Side-chain swaps in an antibody Fv against a Streptomyces carrier domain

The target, from a carrier domain-containing protein of an unclassified Streptomyces: MTTTVGREAIEKFVTDALAGLGVDREAITPGAMLDDLEVDSLDLLELCQSIKLELGIPVRPKDFDGLESIAEVLELCARKDGTA

The starting antibody Fv: VH: EVQLQESGPSLVKPSQTLSLTCSVTGDSVKSHAWSWIRKFPGNKLEYMGYINLFGKTNYHPSLKSRISITRDTSKNQYYLQLNSVTTEDTATYYCARAQLDYWGQGTSVTVSS VL: DIVLTQSPATLSVTPGDSVSLSCRASQSVDQELHWYQQKSHESPRLLIKYATQSLSGIPSRFSGSGSGTDFTLSINSVETEDFGMYFCQQIDDLPFTFGGGTKLEIK

The site was a largely helical surface of the target, where Leu42, Leu45, Leu53 and Leu55 lay among the acidic Asp40, Asp43, Glu46 and Glu54. Initially, VH gathered around target Leu53 to Leu55 and reached toward Val5 and Phe13, while VL covered target Leu42 to Lys52 and touched Arg60 and Pro61. Antibody residues are labelled VH or VL and numbered sequentially along each chain. All structures and outcomes here came from computational prediction, and none was tested experimentally.

The first variant, VH Ala33→Asn + VH Tyr50→Asp, was expected to hurt badly relative to the starting design. VH Ala33 had rested against target Glu54 and hydrogen-bonded to it through the backbone, while VH Tyr50 lay on target Leu53 and bonded to the backbone of Lys52. The variant could not be placed reliably on the target. Crowding Glu54 or adding negative charge nearby might explain this, but the swaps were not separated.

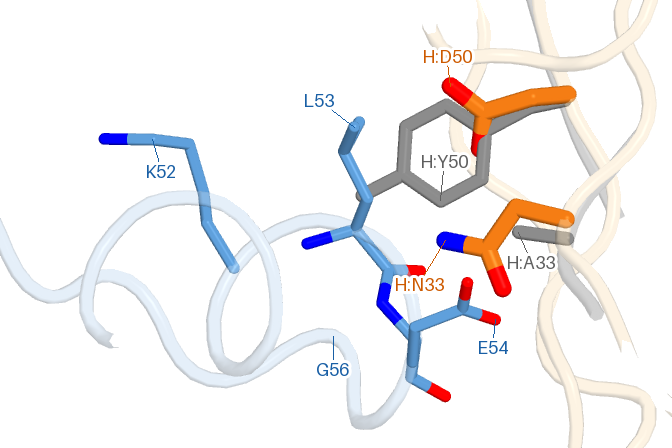
VH Ala33→Asn + VH Tyr50→Asp laid onto the earlier pose near target Lys52, Leu53 and Glu54, with old side chains gray, new ones orange and target residues blue. Here and below, any dashes link polar atoms that lie close in one sampled model; only those that persist from model to model count as bonds in the text.

VH Phe54→Leu was expected to make little difference. In this CDR-H2 position, the smaller hydrophobic side chain kept contact with target Val5 but let go of Leu55, and VH Lys56 gained a hydrogen bond to the backbone of target Thr3. An aromatic ring appeared unnecessary here. The starting design remained the current lead.

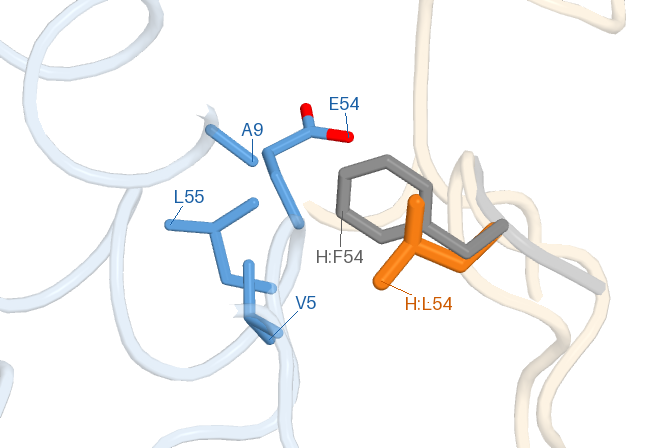
VH Phe54→Leu with target Val5, Ala9, Glu54 and Leu55.

VH Lys56→Asp + VL Glu32→Leu was expected to help, and became the current lead. In CDR-L1, the glutamate had touched target Pro61, whereas the leucine settled against Leu45 and Gln49. VH Lys56 had only grazed target Thr3, and the aspartate found no stable partner at this stage. Replacing an acid with a hydrophobic group beside an acidic helix plausibly outweighed some lost CDR-L3 packing, though neither swap was tested alone.

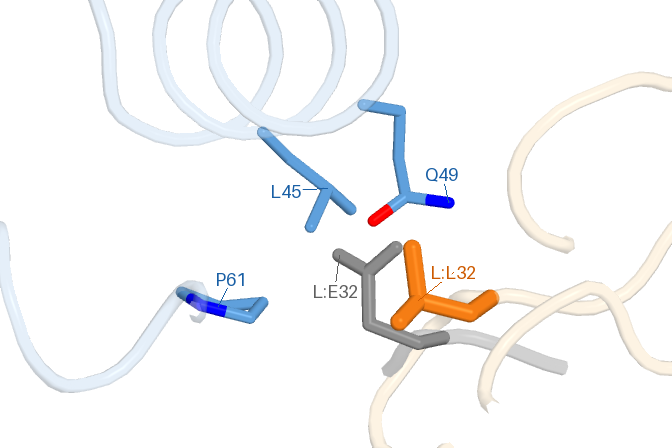
VL Glu32→Leu with target Leu45, Gln49 and Pro61.

With VH Ala33→Leu + VL Asp30→Gly, the change was expected to hurt. The leucine kept the backbone hydrogen bond to target Glu54 and added contact with target Leu53, but VH Leu53 and VH Gln99 both lost their hydrogen bonds to Glu54. VL position 30 had no lasting contact in either form. Extra bulk in CDR-H1 may have disturbed the fit around Glu54, although an indirect effect of the glycine could not be excluded.

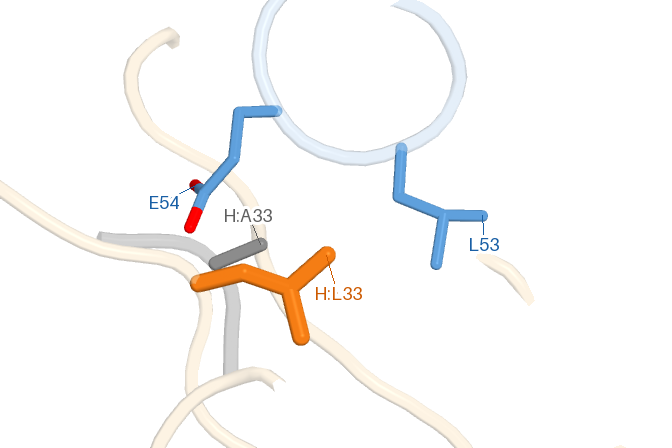
VH Ala33→Leu with target Leu53 and Glu54.

VH His32→Phe + VH Phe54→Trp was also expected to hurt. VH position 32 only brushed target Glu54 with either ring. The tryptophan retained target Val5 and Leu55 and reached Ala9 as well, so touching more of the target did not make a better design. These contacts left the setback unexplained.

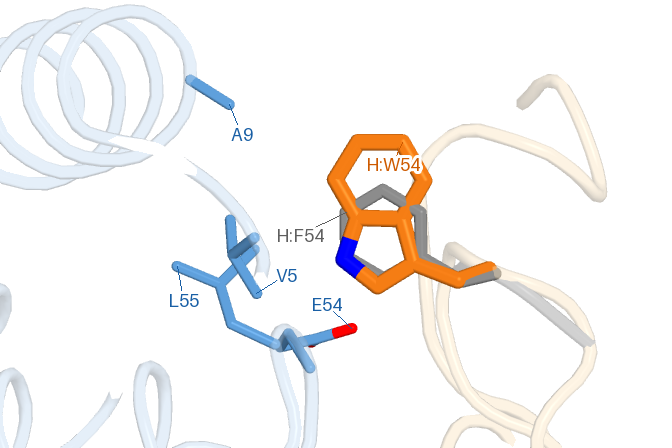
VH Phe54→Trp with target Val5, Ala9, Glu54 and Leu55.

The pair VH Tyr50→Phe + VH Asn52→Asp was expected to hurt severely. In the current lead, VH Tyr50 lay against target Leu53, and VH Asn52 hovered over target Leu53 to Gly56. The variant had no dependable bound arrangement. Since phenylalanine preserves the ring, suspicion fell on the aspartate, whose charge could repel target Glu54, but that remained an inference.

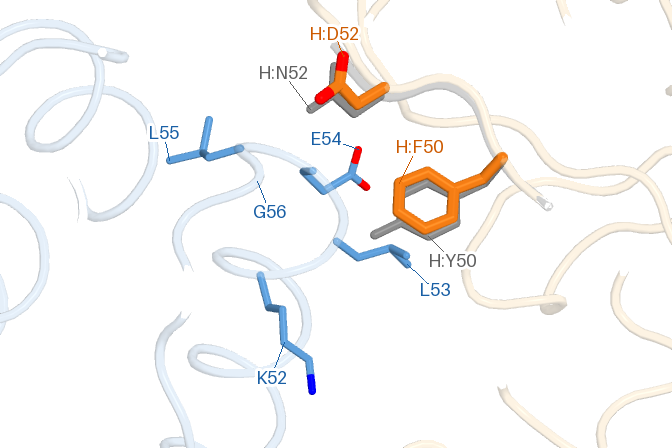
VH Asn52→Asp + VH Tyr50→Phe laid onto the earlier pose beside target Lys52 to Gly56.

Little change was expected from VH Tyr50→Thr + VL Tyr50→Phe, and it was not kept. The short threonine lost touch with target Leu53. In CDR-L2, the phenylalanine held the tyrosine's contacts with target Leu45, Glu46 and Gln49 and added Leu42. Unless the swaps offset each other, neither the VH ring nor the VL hydroxyl was essential. That suggested the earlier poor results involving VH Tyr50 owed more to what was introduced than to losing the tyrosine.

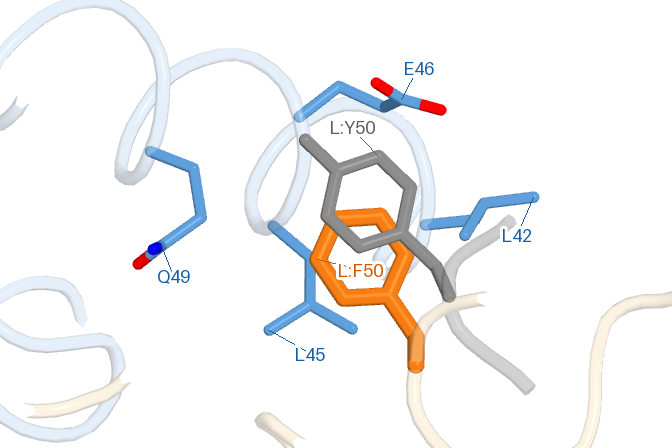
VL Tyr50→Phe with target Leu42, Leu45, Glu46 and Gln49.

VH Asn52→Gly + VH Phe54→Gly was expected to hurt a great deal. VH position 52 kept only a faint contact with target Glu54, and VH position 54 no longer covered target Val5 and Leu55. Besides removing hydrophobic packing, the glycines probably made CDR-H2 more flexible and so more costly to hold in place.

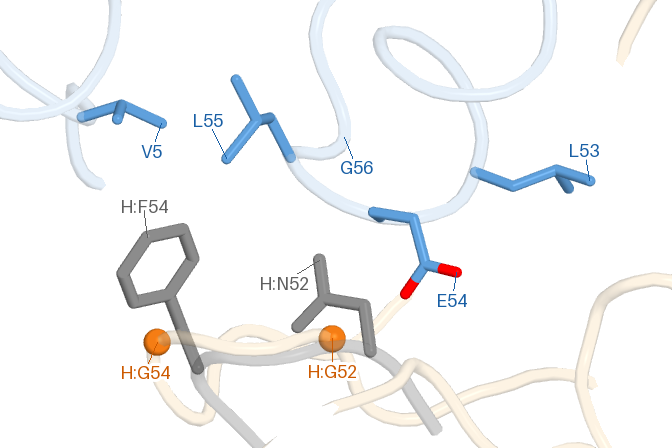
VH Phe54→Gly + VH Asn52→Gly with target Val5, Leu53, Glu54 and Leu55.

On its own, VL Phe96→Ile was expected to hurt. The CDR-L3 phenylalanine had pressed against target Leu53, which the isoleucine scarcely reached. New contacts from VL Tyr50 to target Leu42 and from VL Ile91 to target Gln49 did not compensate. Both side chains are hydrophobic, so the ring's reach and shape were probably what counted.

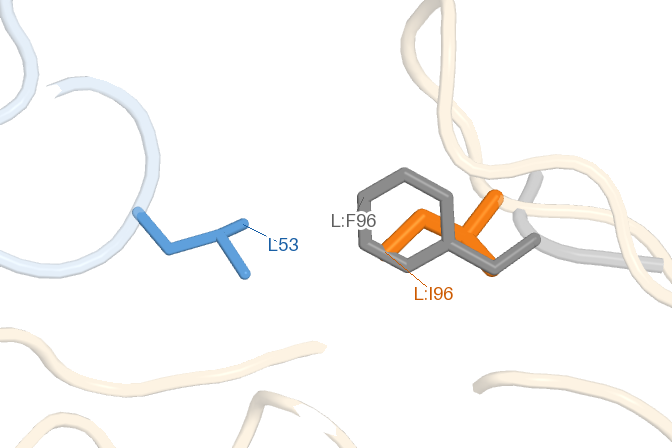
VL Phe96→Ile with target Leu53.

The single swap VL Gln53→Arg was expected to help, and this variant took over as the current lead. The CDR-L2 glutamine had simply leaned on target Leu42. Arginine kept that contact and formed salt bridges with target Asp40 and Asp43, while VL Asp92 lost a backbone hydrogen bond to target Lys52. A long side chain with a positive tip seemed well suited to a leucine flanked by acids.

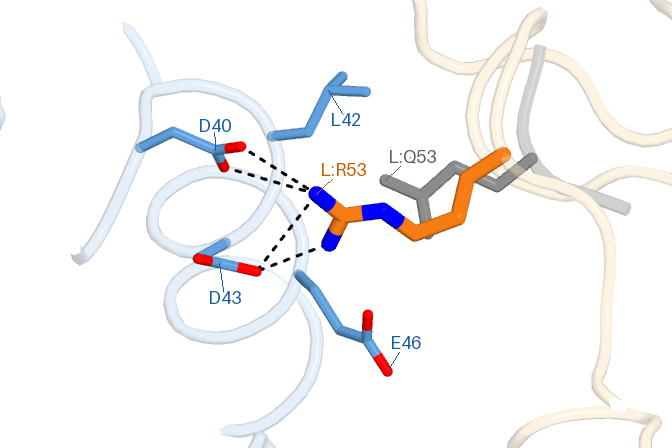
VL Gln53→Arg with target Asp40, Leu42, Asp43 and Glu46.

VH Leu53→Ile + VH Phe54→Pro was expected to help too, and was carried forward on top of the earlier gains. The isoleucine preserved contact with target Phe13 and Glu54, including the backbone-to-backbone hydrogen bond to Glu54, and added Leu55. The proline stayed on target Leu55 and traded Val5 for Thr3. Elsewhere, VH Ala98 closed onto target Leu53 and VL Lys49 onto target Glu46. Both new residues restrict backbone motion and may have steadied CDR-H2, but their individual shares were unknown.

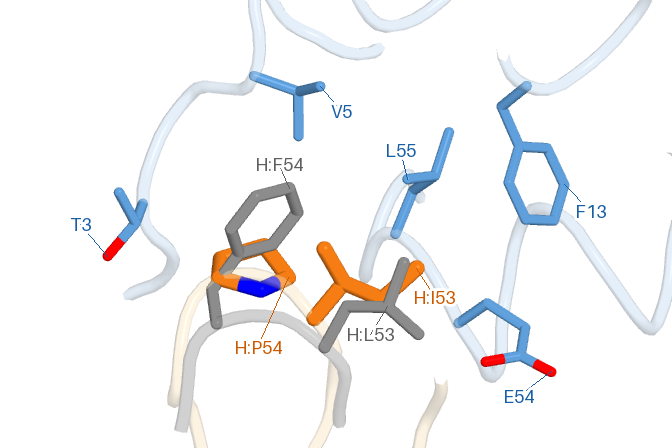
VH Leu53→Ile + VH Phe54→Pro with target Thr3, Val5, Phe13, Glu54 and Leu55.

The variant VH Pro54→His + VL Arg53→Val was expected to hurt heavily. Histidine touched target Leu55 but not Thr3, and nearby VH Asp56 lost a contact it had by then made with target Thr2. Valine still met target Leu42 but could form no salt bridges with Asp40 and Asp43. Both ends of the interface gave something up, so the damage could not be assigned to either swap.

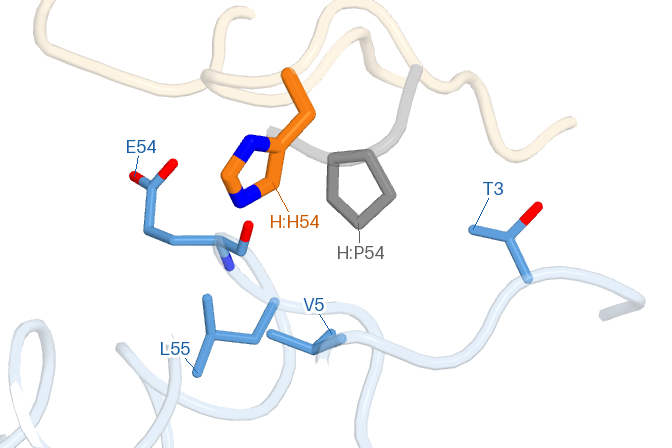
VH Pro54→His with target Thr3, Val5, Glu54 and Leu55.

VH Gln99→Phe was expected neither to help nor to hurt, and the current lead stood. The CDR-H3 glutamine's hydrogen bond to target Glu54 gave way to a ring lying across Gln49, Ser50, Leu53 and Glu54. VH His32 picked up a hydrogen bond to target Glu54, while VH Ala98 came off target Leu53. The gains and losses apparently balanced.

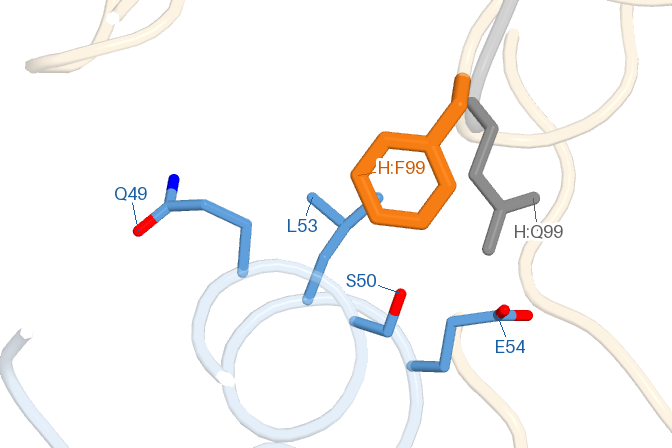
VH Gln99→Phe with target Gln49, Ser50, Leu53 and Glu54.

No real change was expected from VH Asn58→Tyr + VL Ile91→Trp either. VH position 58 made no consistent contact before or after. In CDR-L3, the isoleucine had only skimmed target Gln49, whereas the tryptophan lay against Gln49 and Leu53 and gained a backbone hydrogen bond to Gln49. Why this fuller contact brought no benefit was unclear, and the pair was left behind.

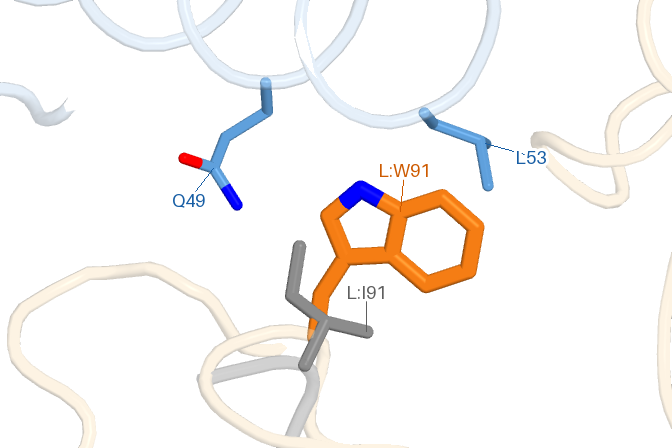
VL Ile91→Trp with target Gln49 and Leu53.

VL Thr52→Lys was expected to be neutral and was not adopted. Both side chains made only glancing contact with target Leu42. Although the lysine sat next to VL Arg53, it formed no salt bridge, suggesting that positive charge had to be placed precisely to be useful on this surface.

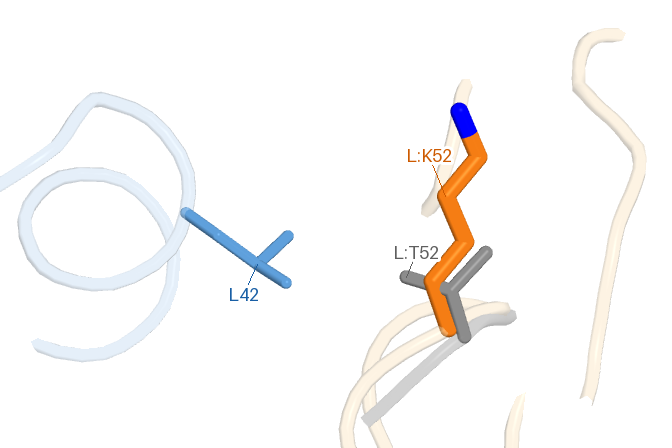
VL Thr52→Lys with target Leu42.

For VH His32→Tyr + VL Arg53→Trp, the expected effect was again negligible, leaving the current lead in place. VH position 32 remained marginal to target Glu54. The tryptophan gave up the salt bridges to target Asp40 and Asp43 but covered Leu42 and Glu46, and VL Tyr50 gained a hydrogen bond to target Glu46 while leaving Leu42. The salt bridges therefore looked replaceable, perhaps by a broad ring covering surface that the small valine had not.

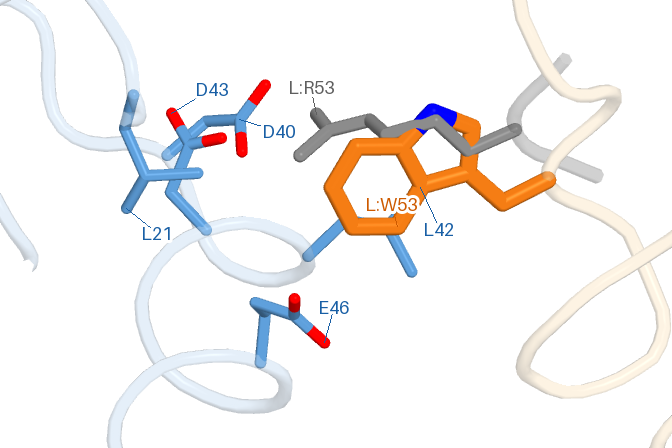
VL Arg53→Trp with target Asp40, Leu42, Asp43 and Glu46.

VH Gln99→Leu + VL Leu32→Val was expected to perform much like the current lead and was set aside. The new leucine rested on target Ser50 and Leu53, and VH His32 again supplied a hydrogen bond to target Glu54 in the glutamine's place. The valine held target Leu45 and Gln49 just as its predecessor had, suggesting that a smaller hydrophobic group sufficed there.

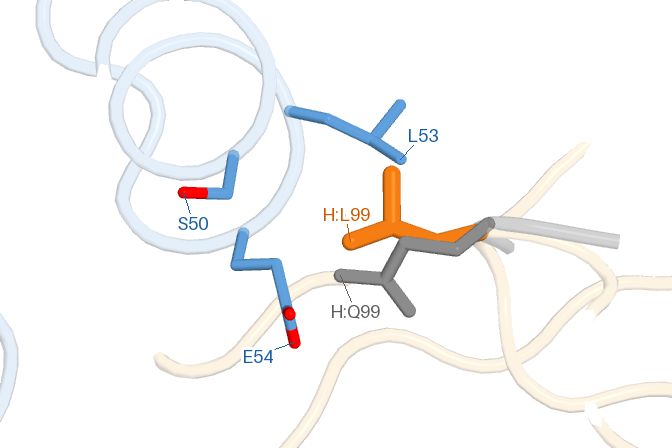
VH Gln99→Leu with target Ser50, Leu53 and Glu54.

VH Gln99→Arg + VL Leu32→Phe was expected to leave things about level, so it was not kept. The arginine formed salt bridges with target Glu46 and Glu54 and a hydrogen bond to Ser50, and VH His32 also bonded to target Glu54. The phenylalanine added target Pro61 to Leu45 and Gln49, though VL Tyr50 lost hold of target Leu45. The cost of stripping water from charged groups may have cancelled the new attractions, but the contacts alone did not settle it.

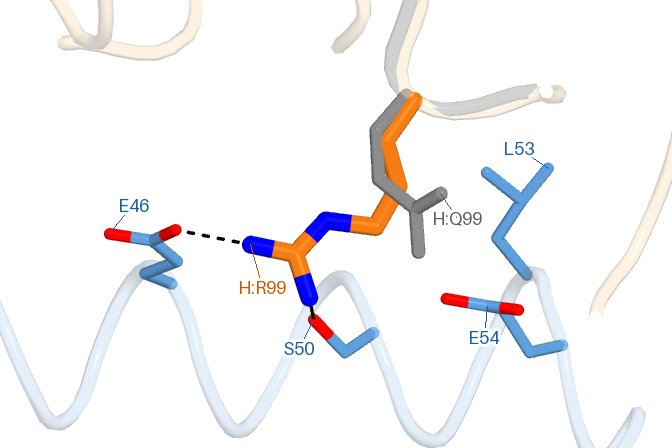
VH Gln99→Arg with target Glu46, Ser50, Leu53 and Glu54.

The best design overall carried VH Leu53→Ile + VH Phe54→Pro + VH Lys56→Asp + VL Glu32→Leu + VL Gln53→Arg. It was predicted to be far better than the start, with a confidently modelled interface in which VH Asp56 now touched target Thr2 and hydrogen-bonded to Thr3.

Its sequence: VH: EVQLQESGPSLVKPSQTLSLTCSVTGDSVKSHAWSWIRKFPGNKLEYMGYINIPGDTNYHPSLKSRISITRDTSKNQYYLQLNSVTTEDTATYYCARAQLDYWGQGTSVTVSS VL: DIVLTQSPATLSVTPGDSVSLSCRASQSVDQLLHWYQQKSHESPRLLIKYATRSLSGIPSRFSGSGSGTDFTLSINSVETEDFGMYFCQQIDDLPFTFGGGTKLEIK

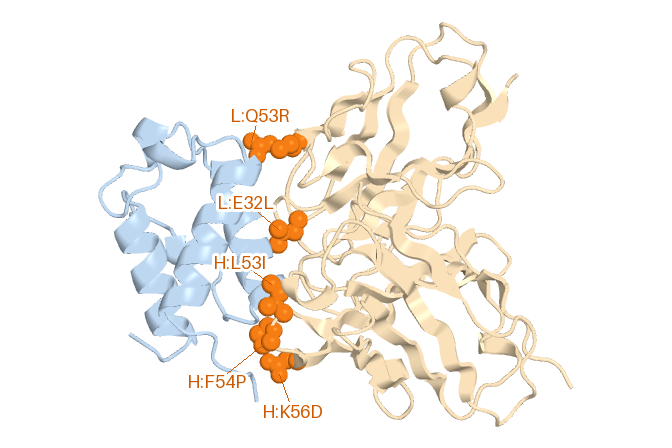
The whole final complex, with the target pale blue, the binder pale orange and the side chains that differ from the start shown as orange spheres.

Taken together, the predictions favored a binder that held target Glu54 with backbone hydrogen bonds from VH Ala33 and VH Ile53, backed by a side-chain donor such as VH Gln99 or VH His32. Around it, they favored a small residue at VH 33, the neutral VH Asn52, a compact hydrophobic pair at VH 53 and 54 against target Phe13 and Leu55, and the ring of VL Phe96 by target Leu53. Along the rest of the helix, they favored a hydrophobic side chain at VL 32 over target Leu45 and Gln49, an aromatic ring at VL 50, and arginine at VL 53 to cover target Leu42 and reach Asp40 and Asp43, with tryptophan a possible alternative. VL Lys49 paired with target Glu46, though it was never varied.

The changes to avoid, mostly inferred from paired swaps, were acids at VH 50 or 52, larger residues at VH 33, glycines in CDR-H2, and smaller side chains at VL 53 or 96. Tryptophan and histidine at VH 54 also appeared only in poorer variants. Extra bulk or charge at VH 99, VL 91 and VL 52 was tolerated but brought no predicted gain.